The target is the FMN reductase (NADH) RutF from Pseudomonadota.

Target sequence: MTVSETESAVPVDASAYREAMSRLASAVHLITTDGPGGRAGFTASAVCSVSDAPPTLLVCINRAASAYAPLIRNGTLCVNTLGGGHETVAGLFGGRTPMDERFAAGTWRRLRSGAPALTDALVSFDCRIVERHAVGSHDVLYCAVEAVAAAGQADALLYSERRYRTLPRAPRGGSAPAEPARGARAIGARPPEGPVLALRSA

Starting binder sequence: MSKRLLEAMLEFVEEQLEDPDEEELKKELKGIREKFKEKGFSEEELDQASAIFLEPDGDFPHDEQDAETVLEGYRDHIKNALKDYE

The predicted pose of the binder on its target:
Amino acid sequence: MTVSETESAVPVDASAYREAMSRLASAVHLITTDGPGGRAGFTASAVCSVSDAPPTLLVCINRAASAYAPLIRNGTLCVNTLGGGHETVAGLFGGRTPMDERFAAGTWRRLRSGAPALTDALVSFDCRIVERHAVGSHDVLYCAVEAVAAAGQADALLYSERRYRTLPRAPRGGSAPAEPARGARAIGARPPEGPVLALRSA
Amino acid sequence: MSKRLLEAMLEFVEEQLEDPDEEELKKELKGIREKFKEKGFSEEELDQASAIFLEPDGDFPHDEQDAETVLEGYRDHIKNALKDYE
């Protein structure tokens, strides 16, 4: 037996795992839903693009979360990616505050699914749940993205080292893109209902 | 979650709402697993109740909330879950 072969790795329990994960910089989202199962929502870090053909993302949710049963009953959700100034609403959707009080902290509209979409979110993804897979305490929800809406100008909200951080948006340059603003869905120049701005090209 | 567990959890929450107190609620939640074990619930049911009462409701921190607000949130959660049995 050699002494140095047994070093470096920390045994993984829930506490060590949470400490390690706290070092990631994560976008902050509100996941919201409404329908026959009721209006509900929660703050989430576990959102990831899966495919763009077809447009698909995943969301992870603890089965113990108050939003779980409404979300599953409704089968639809909106992913509201947050920007600067949204720290308070993010905190409310992470606590045990009654749902009406959580939703009172924002201004909402409805997209195609009927899920509440935060009007000043950096981006809102309007989704339908198409697959569900249980992993430990959580379900992984695979969601077809059916509409996208974006606010025009917001700093990104991140969470890292157990603190909210704002990632400043790059200043707009002198020359604007030649293209007019686009809606989330269609070719064509019509603005969508409400204050939806086209995303700038990458 | 079984209906019986949800009803027992609701009874606990409504009892605490009669006179909400943050220190008393913390004490009661610390013992919640033993309380429900004495009522005959399975280990899986104890895990389910513990997750609802002891885990945060979202992935990010929130401001500390008073006992009445937290209890009202638990009540909403449990009543919504009981809708599956209507």

All structures and binding outcomes described here are computed predictions, and none has been measured in an experiment.

The first step makes two replacements in the binder's fourth helix, D76L+A81E, and computed binding drops sharply. D76 lies at the edge of the interface, grazing the target's P98 and M99, while A81 has no consistent partner. The model cannot place the variant with confidence, so there are no new contacts to inspect, and this pair alone cannot show which replacement does the harm.

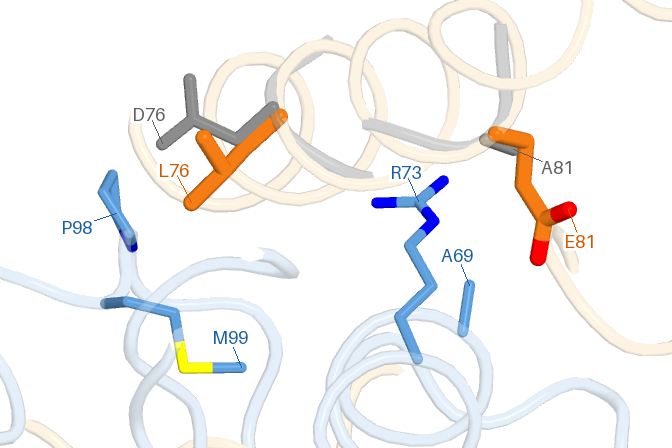
D76L+A81E is overlaid on the earlier pose near target A69, R73, P98 and M99, with old side chains gray, new ones orange and target residues blue. Dashes in these pictures mark polar contacts in a single prediction; the discussion ignores those that don't recur across predictions.

With D59G+H77N, the binder is far less likely to bind, by the model, than the starting design. D59, in the loop before the fourth helix, hydrogen-bonds through its backbone to the target's T43, rests against A44 and bonds through its side chain to S45. Binder H77 lies against the target's S66 and hydrogen-bonds to R96. Glycine removes a side chain and loosens the loop, while asparagine takes away a ring. Either could explain why no reliable complex emerges.

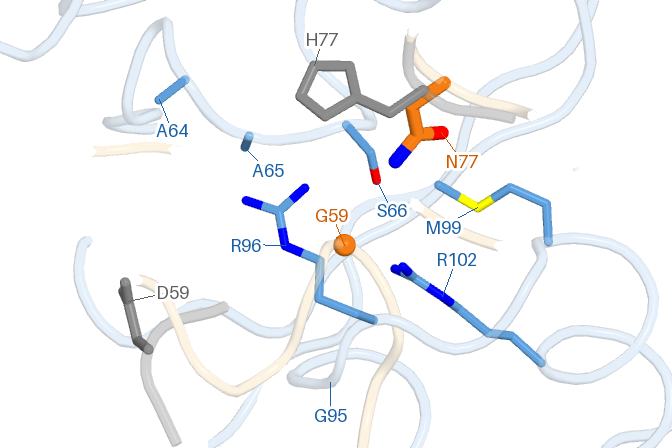
D59G+H77N is overlaid on the earlier pose, with target A64, S66, R96 and R102 in view.

D76I, made alone, is predicted to weaken binding greatly, and the binder's placement becomes uncertain. Both variants with a hydrophobic residue here have now fared badly, which suggests that this spot on the helix needs a polar or charged side chain. The aspartate's faint contact with the target's P98 and M99 does not explain so large an effect.

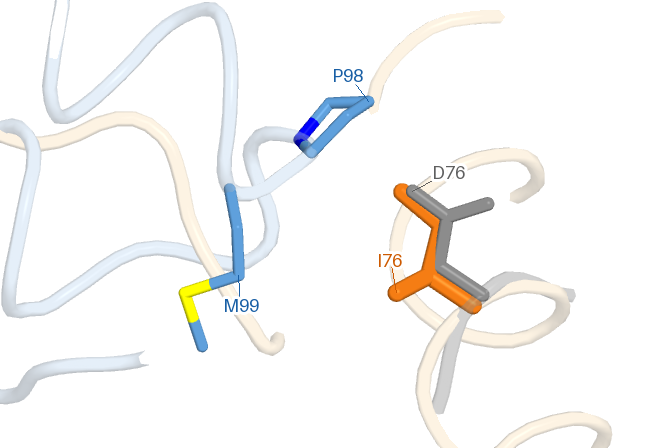
D76I is overlaid on the earlier pose beside target P98 and M99.

The next step is D59G+F60L, and the modelled interaction gets much weaker, with no dependable bound arrangement. In the starting design, the ring of loop residue F60 covers a patch formed by the target's V28, T43, A44, S45 and Y159. Leucine is also hydrophobic but offers less surface. Since it arrives together with the loss of the D59 side chain, its own effect is unknown.

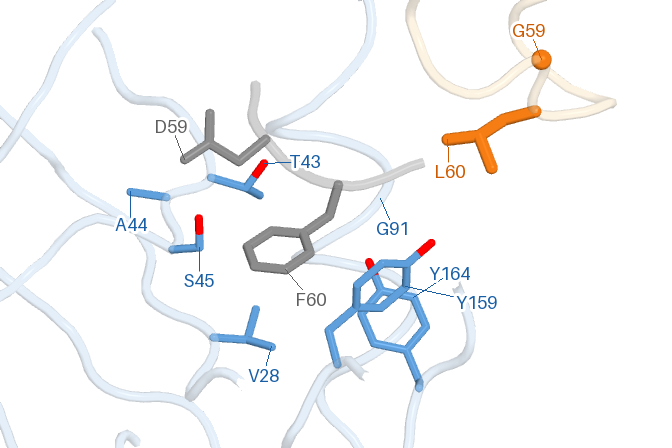
D59G+F60L is overlaid on the earlier pose among target V28, T43, A44, S45 and Y159.

G73L, in the binder's fourth helix, sends computed binding far down. The glycine sits just within reach of the target's R96 and P98, and the leucine variant cannot be positioned reliably. A likely reading is that the helix passes too close to the target to fit a large side chain. A residue with little contact can still matter for the room it leaves.

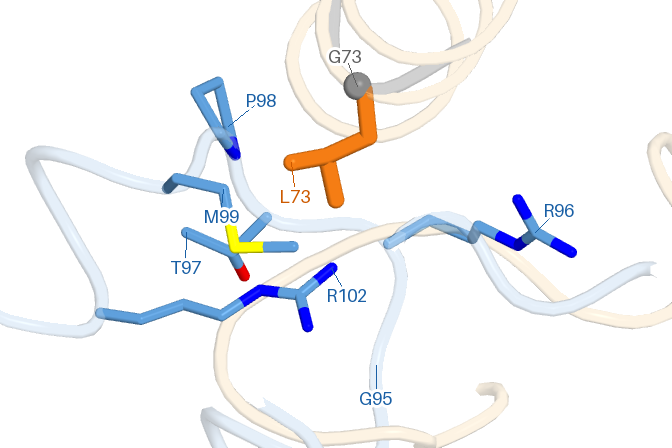
G73L is overlaid on the earlier pose next to target R96, T97 and P98.

Reversing a charge in the binder's loop with E55K gives a design predicted to bind much more weakly. The glutamate hydrogen-bonds to the target's N62, whereas with lysine the model finds no convincing complex. Lysine cannot accept a hydrogen bond as a carboxylate does, and its positive charge may be unwelcome near the target's R96.

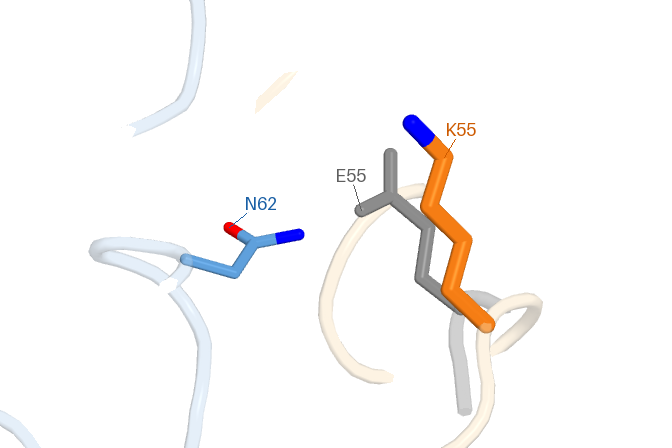
E55K is shown with target N62.

At the same position, E55G lowers computed binding, though less severely than lysine. The side-chain bond to the target's N62 disappears, and the glycine backbone bonds to R96. Further along the loop, binder G58 and D59 lose their backbone bonds to the target's G94 and T43, although D59 gains contact with H138 and F60 with Y164. Together, these two steps suggest that the glutamate helps hold the whole loop in register. The starting design remains the running best.

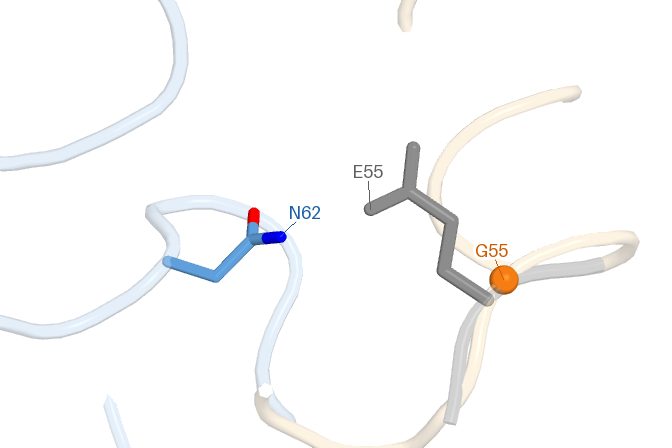
E55G is shown beside target N62.

E72R reverses a charge on the fourth helix and is predicted to strengthen binding. The glutamate only brushes the target's P98, but the arginine lies against that proline and forms a salt bridge with the target's E101. The gain plausibly comes from turning a like-charge pairing into an attractive one, with a longer side chain adding some packing. Small shifts also appear around binder D59 and Q65. E72R is carried forward in the new running best.

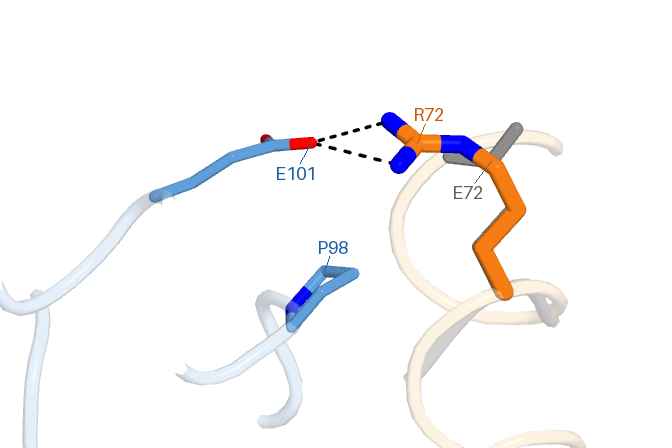
E72R is shown with target P98 and E101.

On that background, D59Y makes the modelled interaction far weaker. The aspartate fits closely against the target's T43, A44 and S45, and the tyrosine variant has no trustworthy placement. A bulky ring probably cannot reproduce the short carboxylate's hydrogen bonds to S45. This single replacement shows that position 59 is sensitive, in keeping with both earlier pairs that contain D59G.

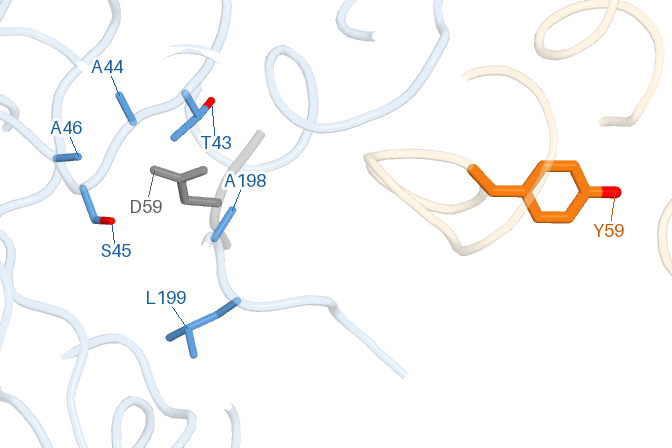
D59Y is overlaid on the earlier pose by target T43, A44, S45 and A46.

H62D+A81L changes the loop and the fourth helix together, and the design is predicted to bind more tightly. Binder H62 rests on the target's G94 and G95, while the aspartate keeps only G95. At position 81, alanine grazes the target's R73, and leucine grazes A69 as well. Elsewhere, binder V70 settles against the target's R96 and D59 regains a backbone bond to T43, while a few other contacts fade. These modest changes offer no clear explanation, and neither replacement can be credited alone. Both join E72R in the running best.

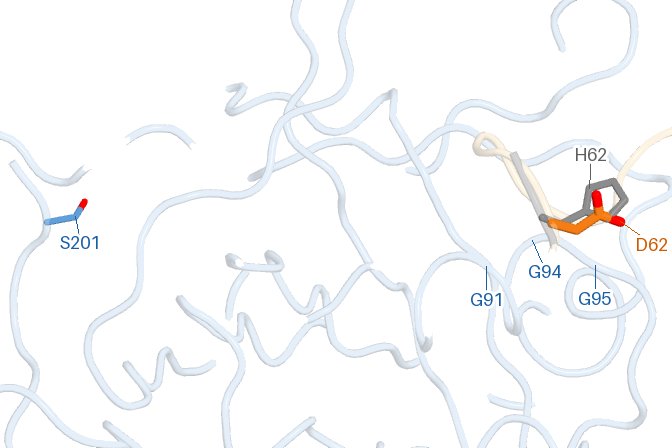
H62D is shown near target G91, G94 and G95.

F60M leaves computed binding about where it was. Methionine covers the same target residues as phenylalanine, V28, T43, A44, S45 and Y159, and also reaches Y164, while binder D59 loses a backbone bond to T43. The patch seems to accept a large hydrophobic side chain whether or not it is aromatic. The running best keeps F60.

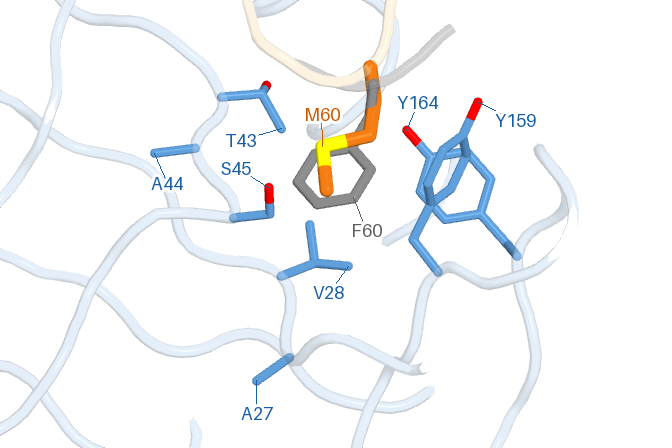
F60M is shown among target V28, T43, A44, S45, Y159 and Y164.

After G58H+V70Q, the binder is less likely to bind, by the model. Loop residue G58 makes a backbone-to-backbone hydrogen bond with the target's G94. Histidine trades this for contact with F42 and G94 and a bond to the F93 backbone, and neighbouring binder D59 loses its backbone bonds to the target's T43. On the helix, glutamine keeps little of valine's contact with the target's R96. Either replacement may be responsible, but the new side-chain contacts apparently do not repay what is lost.

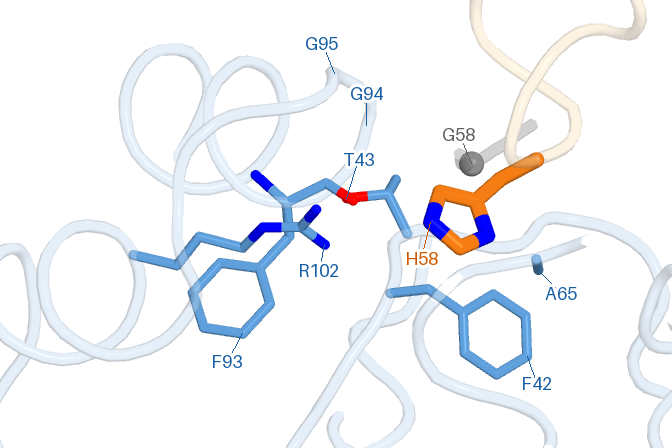
G58H is shown with target F42, T43, F93 and G94.

Shortening a loop side chain with Q65N makes no appreciable difference to predicted binding. Glutamine and asparagine both hydrogen-bond to the target's T97, so the amide group appears to serve at either length. Q65 stays in the running best.

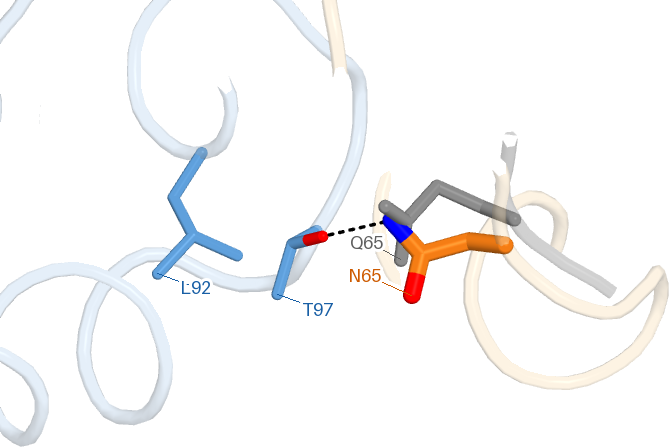
Q65N is shown near target L92 and T97.

With H77T, on the fourth helix, the modelled interaction gets weaker. In the running best the histidine lies against the target's S66, and threonine does too, so the contacts alone do not account for the loss. The smaller, branched residue may fill the space less well or suit the helix less.

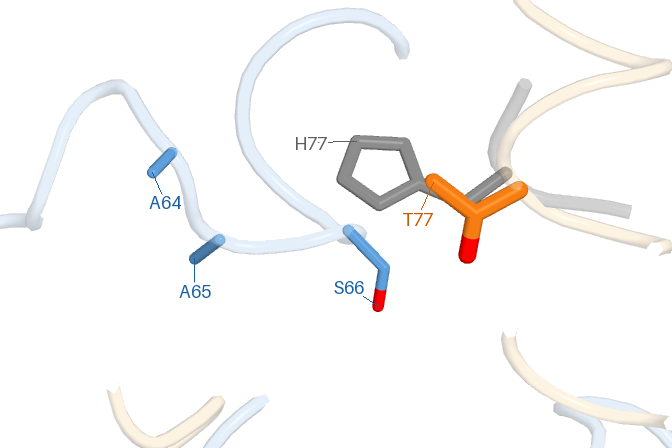
H77T is shown beside target A64, A65 and S66.

F60M+D62L alters two loop positions, and computed binding holds roughly level. Methionine again extends to the target's Y164, and the contact at binder position 62 moves from the target's G95 to G91. The loop adjusts around them, with binder P61 leaving the target's Y159 and D59 exchanging a bond to T43 for one to A46. Since F60M alone is also neutral, position 62 does not seem to require a negative charge. Neither replacement is kept.

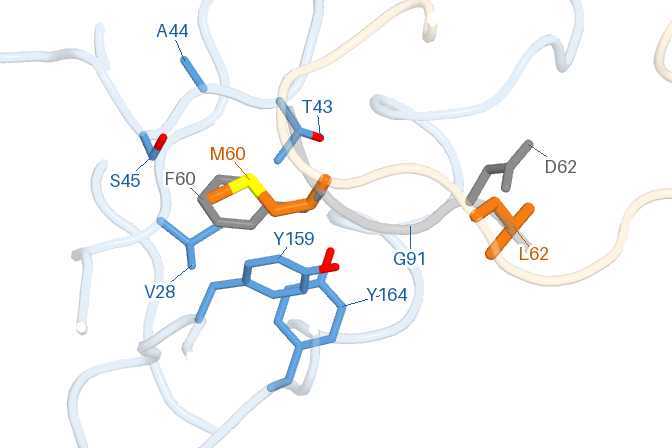
F60M+D62L is shown with target V28, S45, G91, Y159 and Y164.

P56D+H77S is predicted to weaken binding. In the loop, proline and aspartate alike only skim the target's G94. On the helix, serine makes faint contact with the target's S66 and R96, where histidine sat against S66, and binder V70 loses its hold on R96. The result agrees with the other variants that shrink H77, although losing proline's rigidity could also contribute.

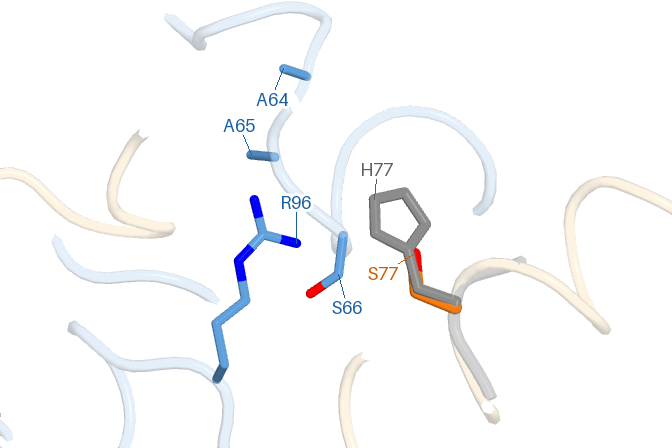
H77S is shown near target A64, A65, S66 and R96.

The binder carrying V70I is about as likely to bind, by the model, as the running best. Both side chains reach from the fourth helix to the target's R96, and the extra carbon finds no new partner. V70 is retained.

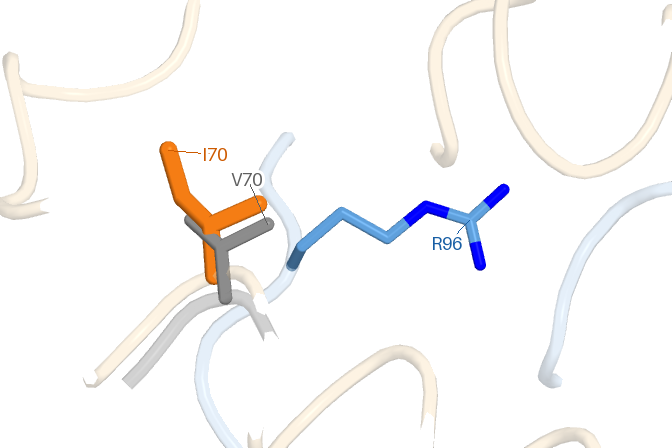
V70I is shown with target R96.

A51V, in the third helix, brings computed binding down. Alanine lies just at the edge of the target's A64, and valine presses against it. More contact is not always an advantage: the branched side chain may crowd a close approach, and valine is also less favourable in a helix than alanine.

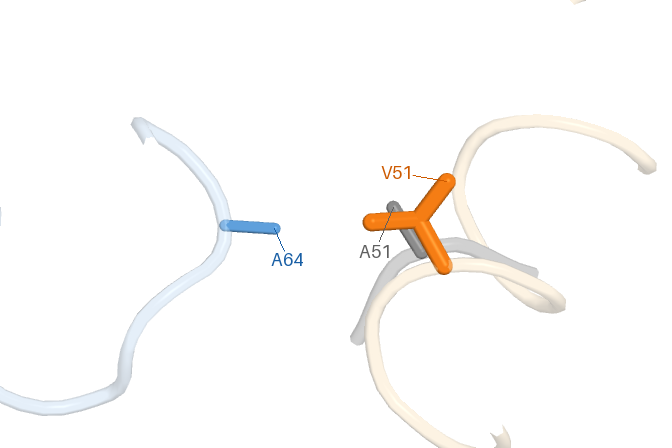
A51V is shown beside target A64.

The best design overall is the starting binder with H62D+E72R+A81L. It is predicted to bind far more tightly than the start, and its interface is modelled with confidence.

Final binder sequence: MSKRLLEAMLEFVEEQLEDPDEEELKKELKGIREKFKEKGFSEEELDQASAIFLEPDGDFPDDEQDAETVLRGYRDHIKNLLKDYE

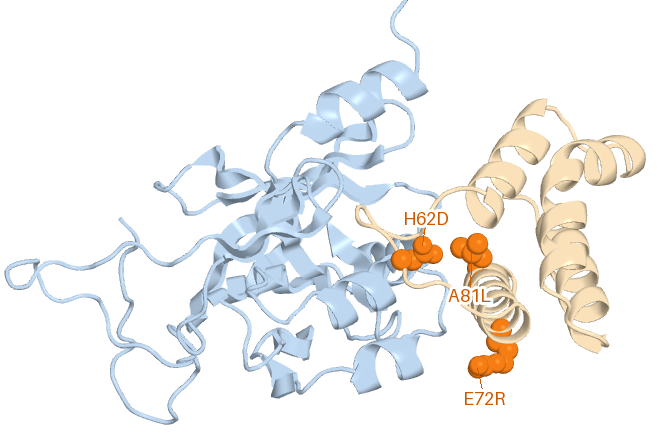
The whole final complex is shown with the target pale blue, the binder pale orange and the side chains of H62D+E72R+A81L as orange spheres.

Against RutF, the predictions favor a binder with a closely fitted acidic loop. Binder E55 hydrogen-bonds to the target's N62, and D57, which no step varies, bonds to S66 and G94 and forms a salt bridge with R102. The backbones of binder G58 and D59 pair with the target's G94 and T43, and the D59 carboxylate engages S45. Binder position 60 suits a large hydrophobic residue, phenylalanine or methionine, over the target's V28 and Y159. Position 65 takes either amide for its bond to the target's T97, and position 62 tolerates quite different side chains.

Along the fourth helix, the predictions favor valine or isoleucine at 70 against the target's R96, arginine at 72 for P98 and E101, and histidine at 77 against S66. Binder N80 and D84, also unvaried, hold the target's R73. The changes to avoid in the binder are removing the carboxylate at 55 or 59, shrinking H77, making D76 hydrophobic, and adding bulk at A51, G73 or possibly G58, where the modelled fit seems to depend on staying small.